# Mutating an antibody Fv against a Bacillus HPr family protein

The target is an HPr family phosphocarrier protein from Bacillus: MIEKQYTIIASTGFARAATLLVRAACKFHSHVFLLHQKKCVNLKNPPKSLIDVMSLGITPGTHIQIRAEGIDEEQALQTIENQVGRSGFIDSS

The starting antibody Fv, numbered sequentially along each chain, is: VH: EVQLVQSGAEVKKPGASVKVSCKASGYTFTSYAIHWVRQAPGQGLEWIGGIEPQSGYTFYRRKFQGRVTMTADTSTSTVYMELSSLRSEDTAVYYCARDGDDNSPLPYWGQGTLVTVSS VL: DVQVTQSPSSLSASVGDRVTITCRSSESLDLGLVGEELSWYLHKPGKAPQLLIYEASNRASGVPDRFSGSGSGTDFTLTISSLQPEDFATYYCQQSQYLPYTFGQGTKVEIK

In silico complex, binder last:
Amino acid sequence: MIEKQYTIIASTGFARAATLLVRAACKFHSHVFLLHQKKCVNLKNPPKSLIDVMSLGITPGTHIQIRAEGIDEEQALQTIENQVGRSGFIDSS
Amino acid sequence: EVQLVQSGAEVKKPGASVKVSCKASGYTFTSYAIHWVRQAPGQGLEWIGGIEPQSGYTFYRRKFQGRVTMTADTSTSTVYMELSSLRSEDTAVYYCARDGDDNSPLPYWGQGTLVTVSS
Amino acid sequence: DVQVTQSPSSLSASVGDRVTITCRSSESLDLGLVGEELSWYLHKPGKAPQLLIYEASNRASGVPDRFSGSGSGTDFTLTISSLQPEDFATYYCQQSQYLPYTFGQGTKVEIK
């Protein structure tokens, strides 16, 4: 199990960011979760996952955690970080 | 402009290894995965795997697991793919390709590197 | 692994013909999200593959509008509405929703 915290820096195209999270998570064998303000969303249960992420009400300046658990957990987390980071949604520095 | 420039053609004996380079320019190297795809003579395209240059994490197709190693050198913006224990069926053109911004997979490709494995 | 299978394996056509190539995925690519991760490439001998269509129906930058993609779930189609001399090539579909990424076996479009 691996978990990392990220700061939300912009919400331009939030639906796009949510879609990127769910699609990236679905590429891997590991279970992947998004945590925000004591809520936990399973990213590998689309289309429900997209609805649940959109319902979190994530705003700039707050934090999320991405948790991955499985044989490819490190690759899953790094791919999510890169794809979501270059979209401008999180601080990936 | 995004460019991927690969090393030149190689001729190898069975059992040897080959290391192909892919030098990237025109974008932030550490922000995009580089994938490798090959085409054997008379065959279709075959995905080998990819690398995330910032972390060095790799994803290999299972049939190549144990024979392929991908690495990235961020100081030169270059990705390498090494394939070991070469066999005649590894004769192919090897391409590197970068993933896209808009969930488009592989919009940018290198020119290809012919690797010939012959006795 | 998710397999994608193209039909036909080859076809002969004349300039101006409408060409249709199909791609079938062994697993549904429909996650309830916008656009399935199914792409189409053009490949000519001695050149790198060229991305034509991504997310099933979006044309890549610089791709002529005679190329269109359609379909969802397991069944996808590339259509060339009026074949041009530069379109004689081999076409590949590719899924990128699941690792490993997989290509179809290719469809060679030849001049009649």
């Amino acid at each position: 199990m691996i978990e990392k915290q990220y700061t939300i820096i912009a919400s331009t195209g939030f639906a796009r960011a949510a879609t990127l999270l769910v699609r990236a998570a679905c590429k891997f064998h590991s279970h992947v979760f998004l945590l925000h303000q004591k809520k936990c969303v399973n990213l590998k249960n689309p289309p429900k996952s997209l609805i649940d992420v959109m319902s979190l009400g994530i705003t700039p300046g707050t934090h999320i955690q991405i948790r991955a658990e499985g044989i490819d957990e490190e690759q899953a987390l790094q791919t999510i970080e890169n794809q979501v980071g270059r979209s401008g949604f999180i601080d990936s520095s | 402009e995004v460019q991927l420039v690969q090393s030149g053609a190689e001729v190898k004996k069975p059992g040897a290894s080959v290391k192909v380079s892919c030098k990237a320019s025109g974008y932030t190297f550490t922000s995009y995965a580089i994938h490798w795809v090959r085409q054997a003579p008379g065959q279709g395209l075959e995905w080998i795997g990819g690398i995330e240059p910032q972390s060095g994490y790799t994803f290999y197709r299972r049939k190549f697991q144990g024979r392929v190693t991908m690495t990235a050198d961020t100081s030169t913006s270059t990705v390498y793919m090494e394939l070991s224990s070469l066999r005649s069926e590894d004769t192919a053109v090897y391409y590197c390709a970068r993933d896209g911004d808009d969930n488009s997979p592989l919009p940018y490709w290198g020119q290809g590197t012919l690797v010939t494995v012959s006795s | 692994d998710v397999q994608v299978t193209q039909s036909p394996s080859s076809l002969s056509a004349s300039v101006g013909d409408r060409v249709t190539i199909t791609c079938r995925s062994s697993e549904s690519l429909d996650l309830g999200l916008v656009g399935e991760e199914l792409s189409w490439y053009l490949h000519k001998p001695g050149k790198a593959p060229q991305l034509l269509i991504y997310e099933a129906s979006n044309r890549a930058s610089g791709v002529p509008d005679r190329f269109s993609g359609s379909g969802s779930g397991t069944d996808f189609t590339l259509t060339i509405s009026s074949l041009q001399p530069e379109d004689f090539a081999t076409y590949y579909c590719q899924q990128s929703q699941y690792l490993p990424y997989t290509f179809g076996q290719g469809t060679k479009v030849e001049i009649k």

Every structure and binding effect described here is a computational prediction, not a measurement.

## Heavy-chain P105A / light-chain Q97L

Should we expect heavy-chain P105A / light-chain Q97L to leave binding intact, or change it?

Result: Change it, much for the worse, according to the prediction. In the starting design, light-chain Q97 in CDR-L3 hydrogen-bonds to the backbone of target R23, which a leucine side chain cannot do. Heavy-chain P105 in CDR-H3 has no consistent target contact, though proline may shape the loop. The mutant cannot be placed reliably, and this pair alone does not separate the two effects.

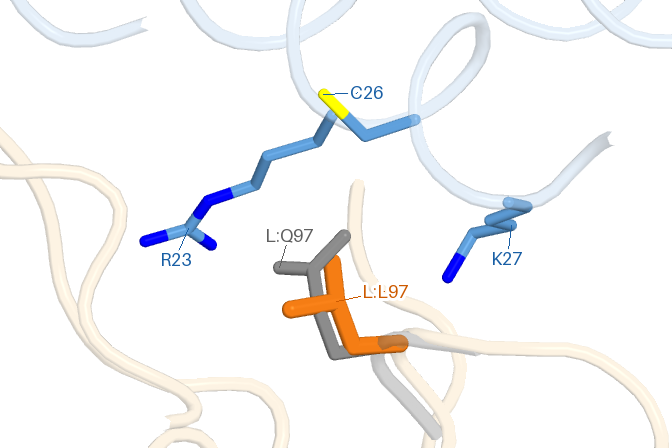
Light-chain Q97L overlaid on the earlier pose, with the old side chain gray, the new one orange and target R23, C26 and K27 blue. The close-ups each come from a single predicted structure, whose polar contacts are dashed; a bond that most other predictions lack is treated as absent in the text.

## Heavy-chain Y32H

Would the heavy-chain Y32H mutant be expected to bind less well than the starting design?

Result: Yes, weaker binding is predicted. This CDR-H1 tyrosine rests against target R86. Histidine's smaller ring may offer the arginine less surface, but the mutant's position is too uncertain to confirm that.

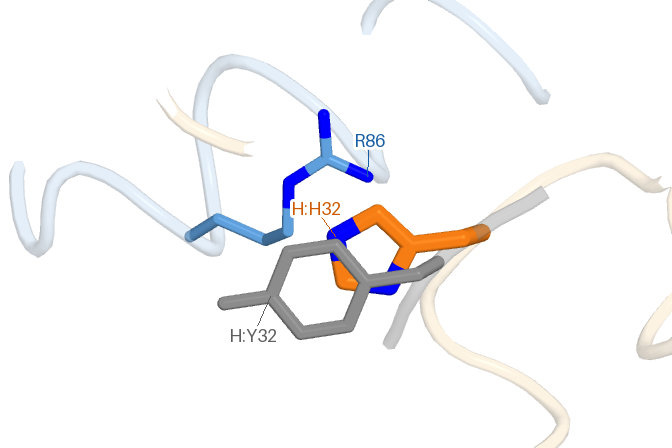
Heavy-chain Y32H beside target R86.

## Light-chain L31N

Assume light-chain L31N is introduced. Is binding predicted to drop?

Result: Yes, it is predicted to drop sharply. The CDR-L1 leucine lies against target C26 and P46, both largely nonpolar. Asparagine is similar in size, but its polar amide probably suits this patch poorly. No dependable bound arrangement emerges.

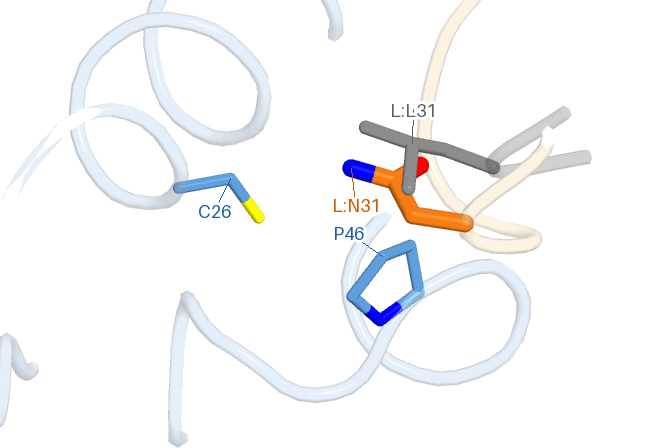
Light-chain L31N overlaid on the earlier pose, with target C26 and P46.

## Heavy-chain S55L / light-chain G32F

Should we expect heavy-chain S55L / light-chain G32F to preserve binding, or alter it?

Result: Alter it, with a large predicted loss. Heavy-chain S55 in CDR-H2 sits against target Q78, while light-chain G32 in CDR-L1 only grazes target P47. Both small residues become bulky and hydrophobic, so crowding is plausible at either site, but the mutant's contacts are unresolved.

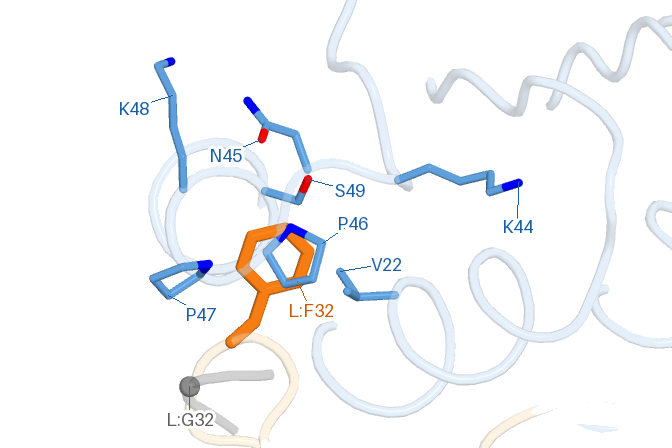
Light-chain G32F overlaid on the earlier pose, near target V22 and the stretch from K44 to S49.

## Light-chain L31I

Would weaker binding be expected from light-chain L31I than from the starting design?

Result: Yes, far weaker binding is predicted. Isoleucine is hydrophobic too, yet the fit against target C26 and P46 gives way to an uncertain placement. It branches closer to the backbone than leucine, which suggests that shape matters here as well as polarity.

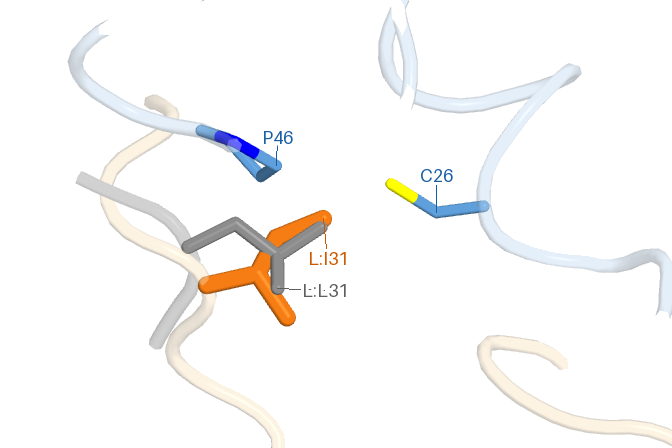
Light-chain L31I with target C26 and P46.

## Light-chain L33F

Suppose light-chain L33F is made. Is binding predicted to fall?

Result: Yes, a steep fall is predicted. This CDR-L1 leucine nestles among target T19, R23 and L50, all in helices. A broad, rigid ring may not fit the same space, although there is no trustworthy mutant complex to check.

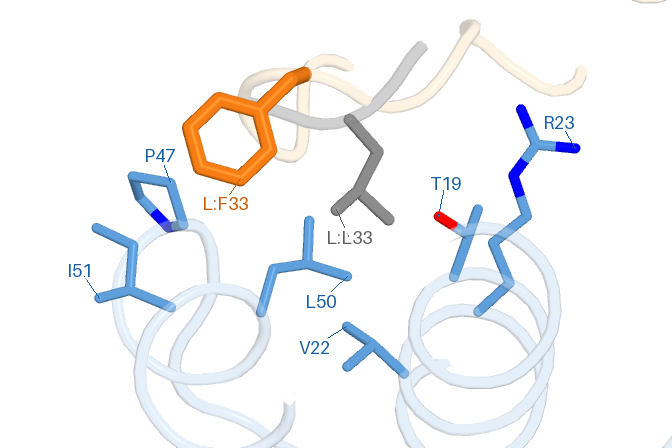
Light-chain L33F among target T19, V22, R23, P47, L50 and I51.

## Light-chain G32D

Should light-chain G32D be expected to leave binding as it is, or change it?

Result: Change it, and the prediction is much worse. Glycine just brushes target P47, and with aspartate the antibody finds no convincing position. So slight a contact does not explain the loss. The loop may depend on glycine's small size or backbone freedom.

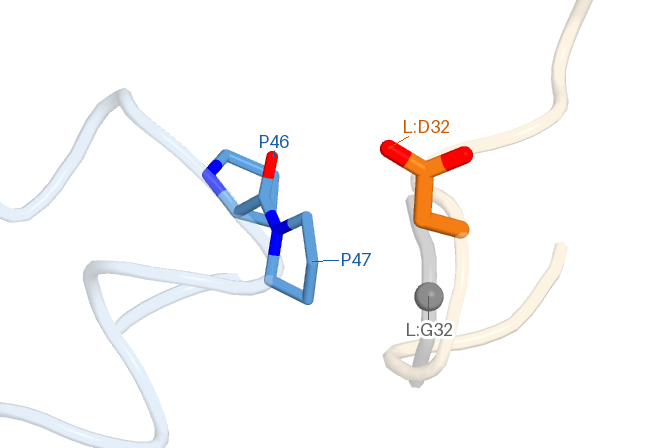
Light-chain G32D near target P46 and P47.

## Light-chain Q97L

Would light-chain Q97L, on its own, be expected to weaken binding?

Result: Yes, much weaker binding is predicted. Leucine gives up the amide that can bond to the backbone of target R23, and its own contacts cannot be established. The mutation is thus unfavorable in the starting design even without heavy-chain P105A, perhaps because this particular arrangement relies on that bond.

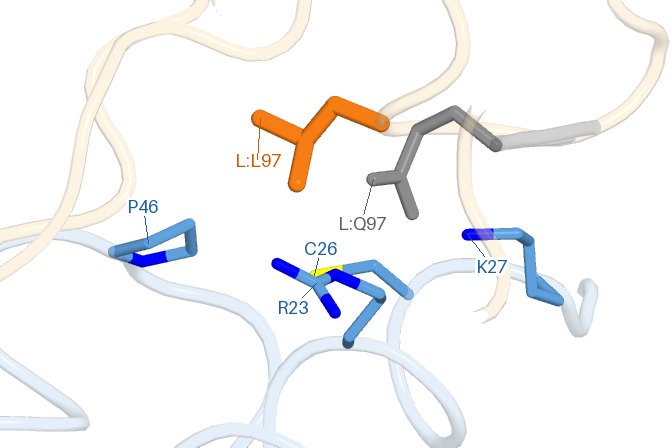
Light-chain Q97L with target R23, C26, K27 and P46.

## Heavy-chain Y57K / light-chain L33P

Assume heavy-chain Y57K / light-chain L33P is introduced. Is binding predicted to drop?

Result: Yes, a large drop is predicted. Heavy-chain Y57 in CDR-H2 leans on target E74 and Q78, and light-chain L33 on target T19, R23 and L50. Lysine replaces a ring with a flexible charged chain, while proline shortens the side chain and restricts the backbone. Either could explain why no clear binding mode appears.

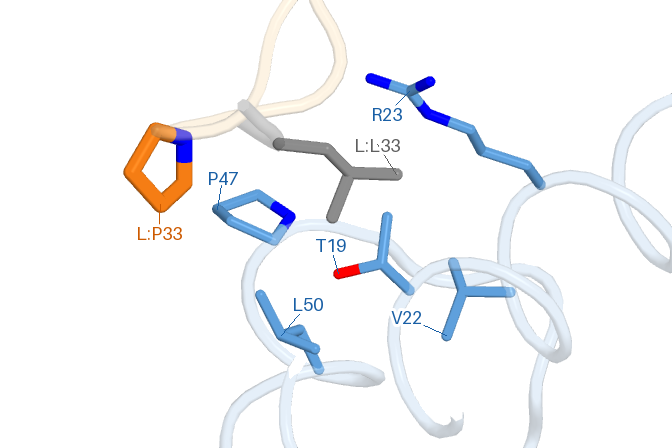
Light-chain L33P overlaid on the earlier pose, with target T19, R23 and L50.

## Heavy-chain Y57V

Should we expect heavy-chain Y57V to leave binding intact, or change it?

Result: Change it, much for the better, in the prediction. Valine keeps the contacts with target E74 and Q78 and adds Q75. Target N82 also gains a hydrogen bond from the heavy-chain S31 backbone and packing from heavy-chain E52. The compact side chain seems to let the heavy chain settle closer to this helix. The mutant becomes the best design so far, and Y57V is carried forward.

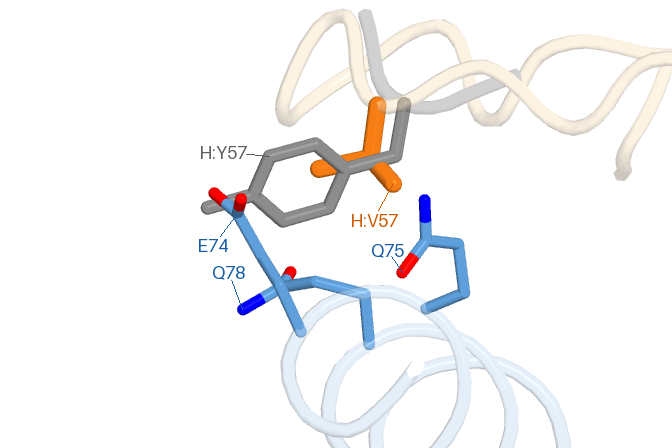
Heavy-chain Y57V with target E74, Q75 and Q78.

## Heavy-chain V57K / light-chain Y101L

Would the heavy-chain V57K / light-chain Y101L mutant be expected to bind less well than the best design so far?

Result: Yes, far weaker binding is predicted. The pair removes the valine lying against target E74, Q75 and Q78, and a CDR-L3 tyrosine that lightly meets target K27. Lysine could in principle pair with target E74, but no reliable complex supports that. Both mutants with this lysine carry a second mutation, so it cannot be blamed alone.

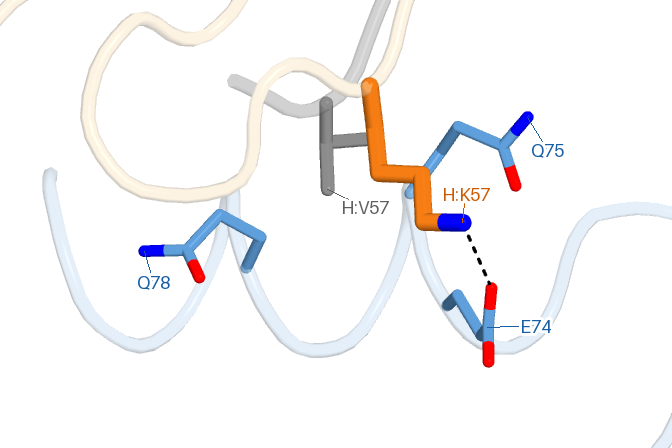
Heavy-chain V57K with target E74, Q75 and Q78.

## Light-chain G32Y

If light-chain G32Y is introduced, is binding predicted to decline?

Result: Yes, it is predicted to decline. Tyrosine presses against target P46 and P47, where glycine hardly reaches P47. The added contact does not explain the loss, which again hints that this loop prefers glycine.

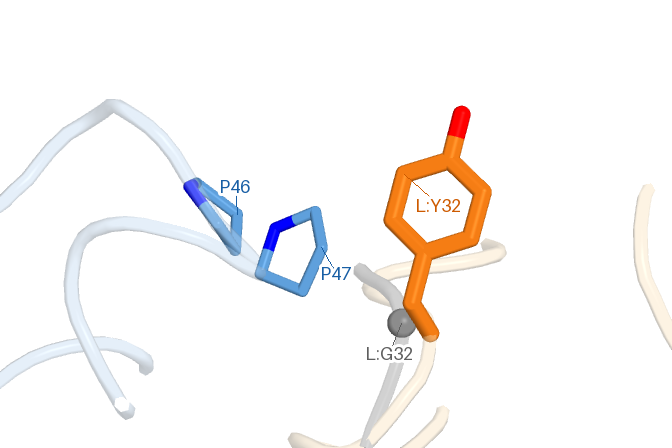
Light-chain G32Y beside target P46 and P47.

## Light-chain L31T/G32E

Should we expect light-chain L31T/G32E to maintain binding, or shift it?

Result: Shift it, to a much weaker predicted level. Threonine offers target C26 and P46 less nonpolar surface than leucine, and glutamate puts a charge where glycine skims target P47. The docking is uncertain and the effects are inseparable, though both positions also fare poorly when mutated singly.

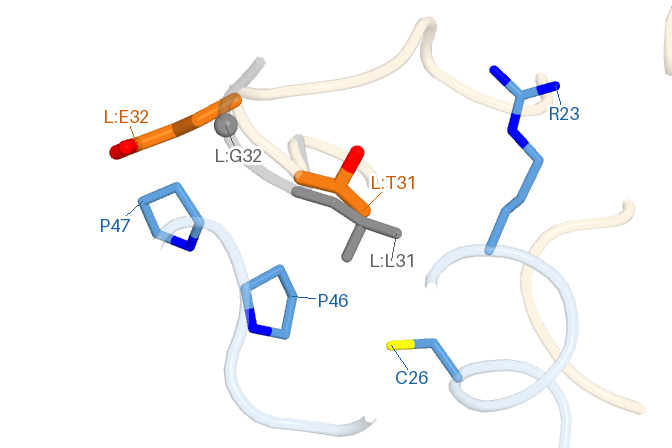
Light-chain L31T/G32E overlaid on the earlier pose, with target R23, C26, P46 and P47.

## Heavy-chain S31R

Would the heavy-chain S31R mutant be expected to bind less well than the best design so far?

Result: No, comparable binding is predicted. This CDR-H1 serine uses its backbone to hydrogen-bond to target N82 and R86. Arginine keeps the bond to target R86 and packs against it, but loses the bond to N82. The trade appears even, and serine stays.

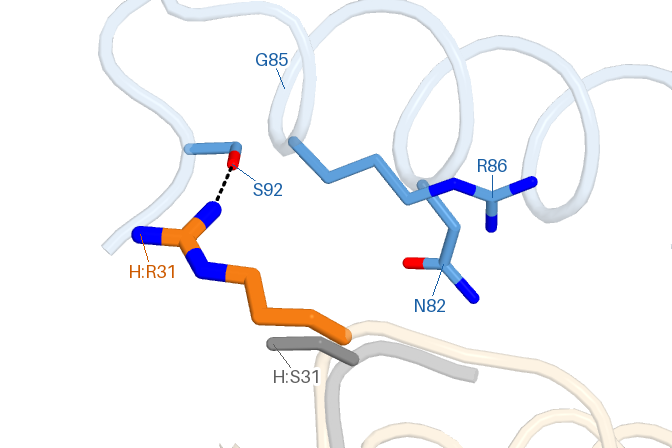
Heavy-chain S31R with target N82, G85, R86 and S92.

## Heavy-chain N103L / light-chain Q97L

Assume heavy-chain N103L / light-chain Q97L is introduced. Is binding predicted to drop?

Result: No, it is predicted to rise, and both mutations are kept. In CDR-H3, heavy-chain N103 touches only target R23, whereas leucine spreads across target L20, R23, A24 and Q83. Light-chain Q97, by now only in faint contact with target R23, C26 and K27, becomes a leucine that packs against C26 and P46 and bonds through its backbone to K27.

The antibody also shifts. Heavy-chain S31, E52 and F59 gain packing against target R86, T79 and F28 respectively. The two contacts with target N82 that came with Y57V disappear, and heavy-chain V57 leaves target E74.

Better coverage of nonpolar surface is a plausible reason for the gain. Light-chain Q97L is unfavorable in the starting design, so its effect may depend on context, but heavy-chain N103L is not tested alone and neither can take the credit.

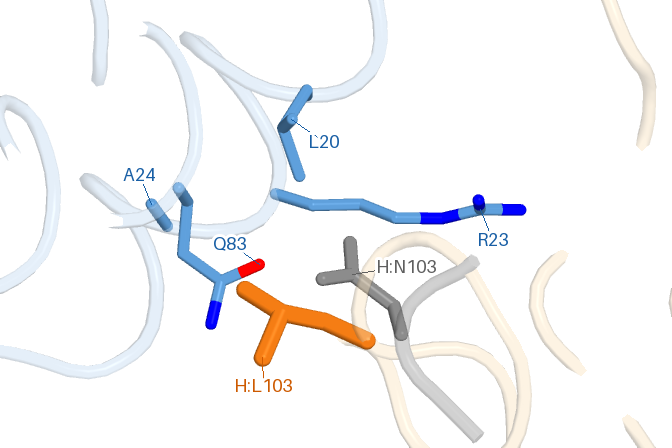
Heavy-chain N103L with target L20, R23, A24 and Q83.

## Light-chain L99Y

Should we expect light-chain L99Y to leave binding intact, or change it?

Result: Change it, with stronger binding predicted, so the mutation is kept. At this stage the CDR-L3 leucine contacts only target K27. Tyrosine covers target K27 and F28 and forms a backbone-to-backbone hydrogen bond with K27, restoring contacts seen in the starting design. Its ring probably suits the lysine's hydrocarbon stem and the neighboring phenylalanine.

Elsewhere, heavy-chain L103 reaches target K27, and light-chain L33 trades target M54 for A15. Heavy-chain F59 leaves target F28, and light-chain L97 loses its bond to target K27.

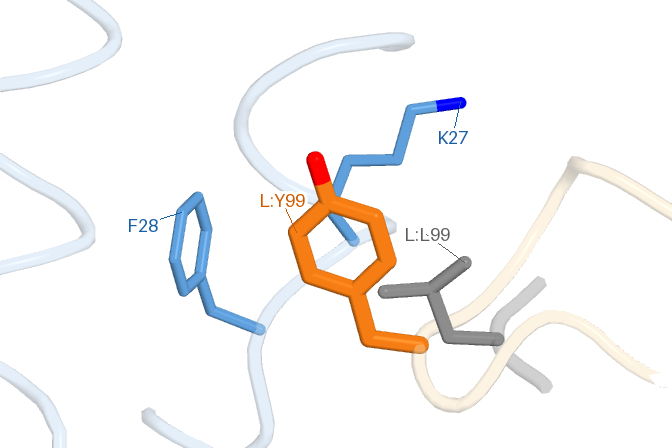
Light-chain L99Y with target K27 and F28.

## Heavy-chain S31E

Would the heavy-chain S31E mutant be expected to bind less well than the best design so far?

Result: No, similar binding is predicted. Glutamate still lies against target R86, but the backbone hydrogen bond goes and no salt bridge appears. With neither charge making a clear difference, this position seems tolerant. Serine is retained.

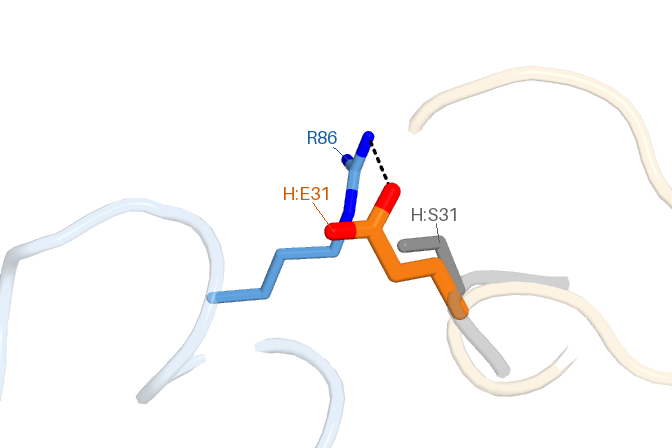
Heavy-chain S31E beside target R86.

## The final design

The best design overall carries heavy-chain Y57V/N103L and light-chain Q97L/L99Y. Its interface is confidently modelled, and it is predicted to bind far better than the starting design.

Its sequence is: VH: EVQLVQSGAEVKKPGASVKVSCKASGYTFTSYAIHWVRQAPGQGLEWIGGIEPQSGVTFYRRKFQGRVTMTADTSTSTVYMELSSLRSEDTAVYYCARDGDDLSPLPYWGQGTLVTVSS VL: DVQVTQSPSSLSASVGDRVTITCRSSESLDLGLVGEELSWYLHKPGKAPQLLIYEASNRASGVPDRFSGSGSGTDFTLTISSLQPEDFATYYCQQSLYYPYTFGQGTKVEIK

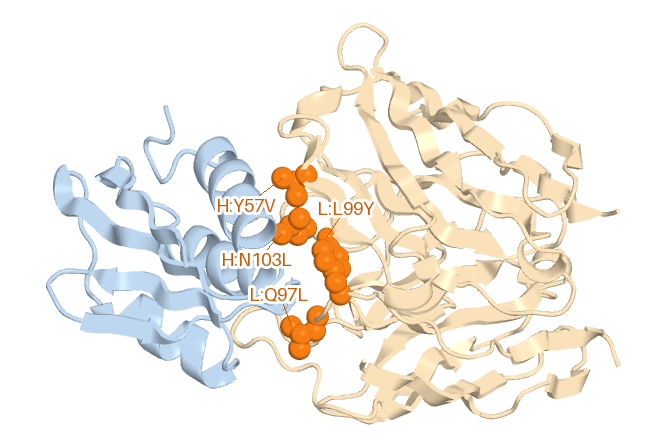
The final complex, with the target pale blue, the antibody pale orange and the side chains that differ from the start as orange spheres.

## What this target wants from a binder

The predictions favor nonpolar packing along the target helix bearing R23 and K27. Heavy-chain L103 covers target L20, R23, A24 and K27, and light-chain L97 meets target C26, though these leucines are supported only as a pair. Tyrosine at light-chain 99 suits target K27 and F28. On the target helix bearing Q75 and Q78, compact valine is favored over tyrosine at heavy-chain 57.

Acidic side chains complete the modelled interface, although no mutant tests them. Light-chain E37 and E55 form salt bridges with target R23, heavy-chain D102 pairs with target R16, and heavy-chain E52 hydrogen-bonds to target T79 and N82.

The predictions also favor keeping tyrosine at heavy-chain 32 and the leucine, glycine, leucine run at light-chain 31 to 33, while a charge at heavy-chain 31 offers no clear gain. In the light chain, they argue against polar or differently branched residues at 31, added bulk or charge at 32, and phenylalanine at 33.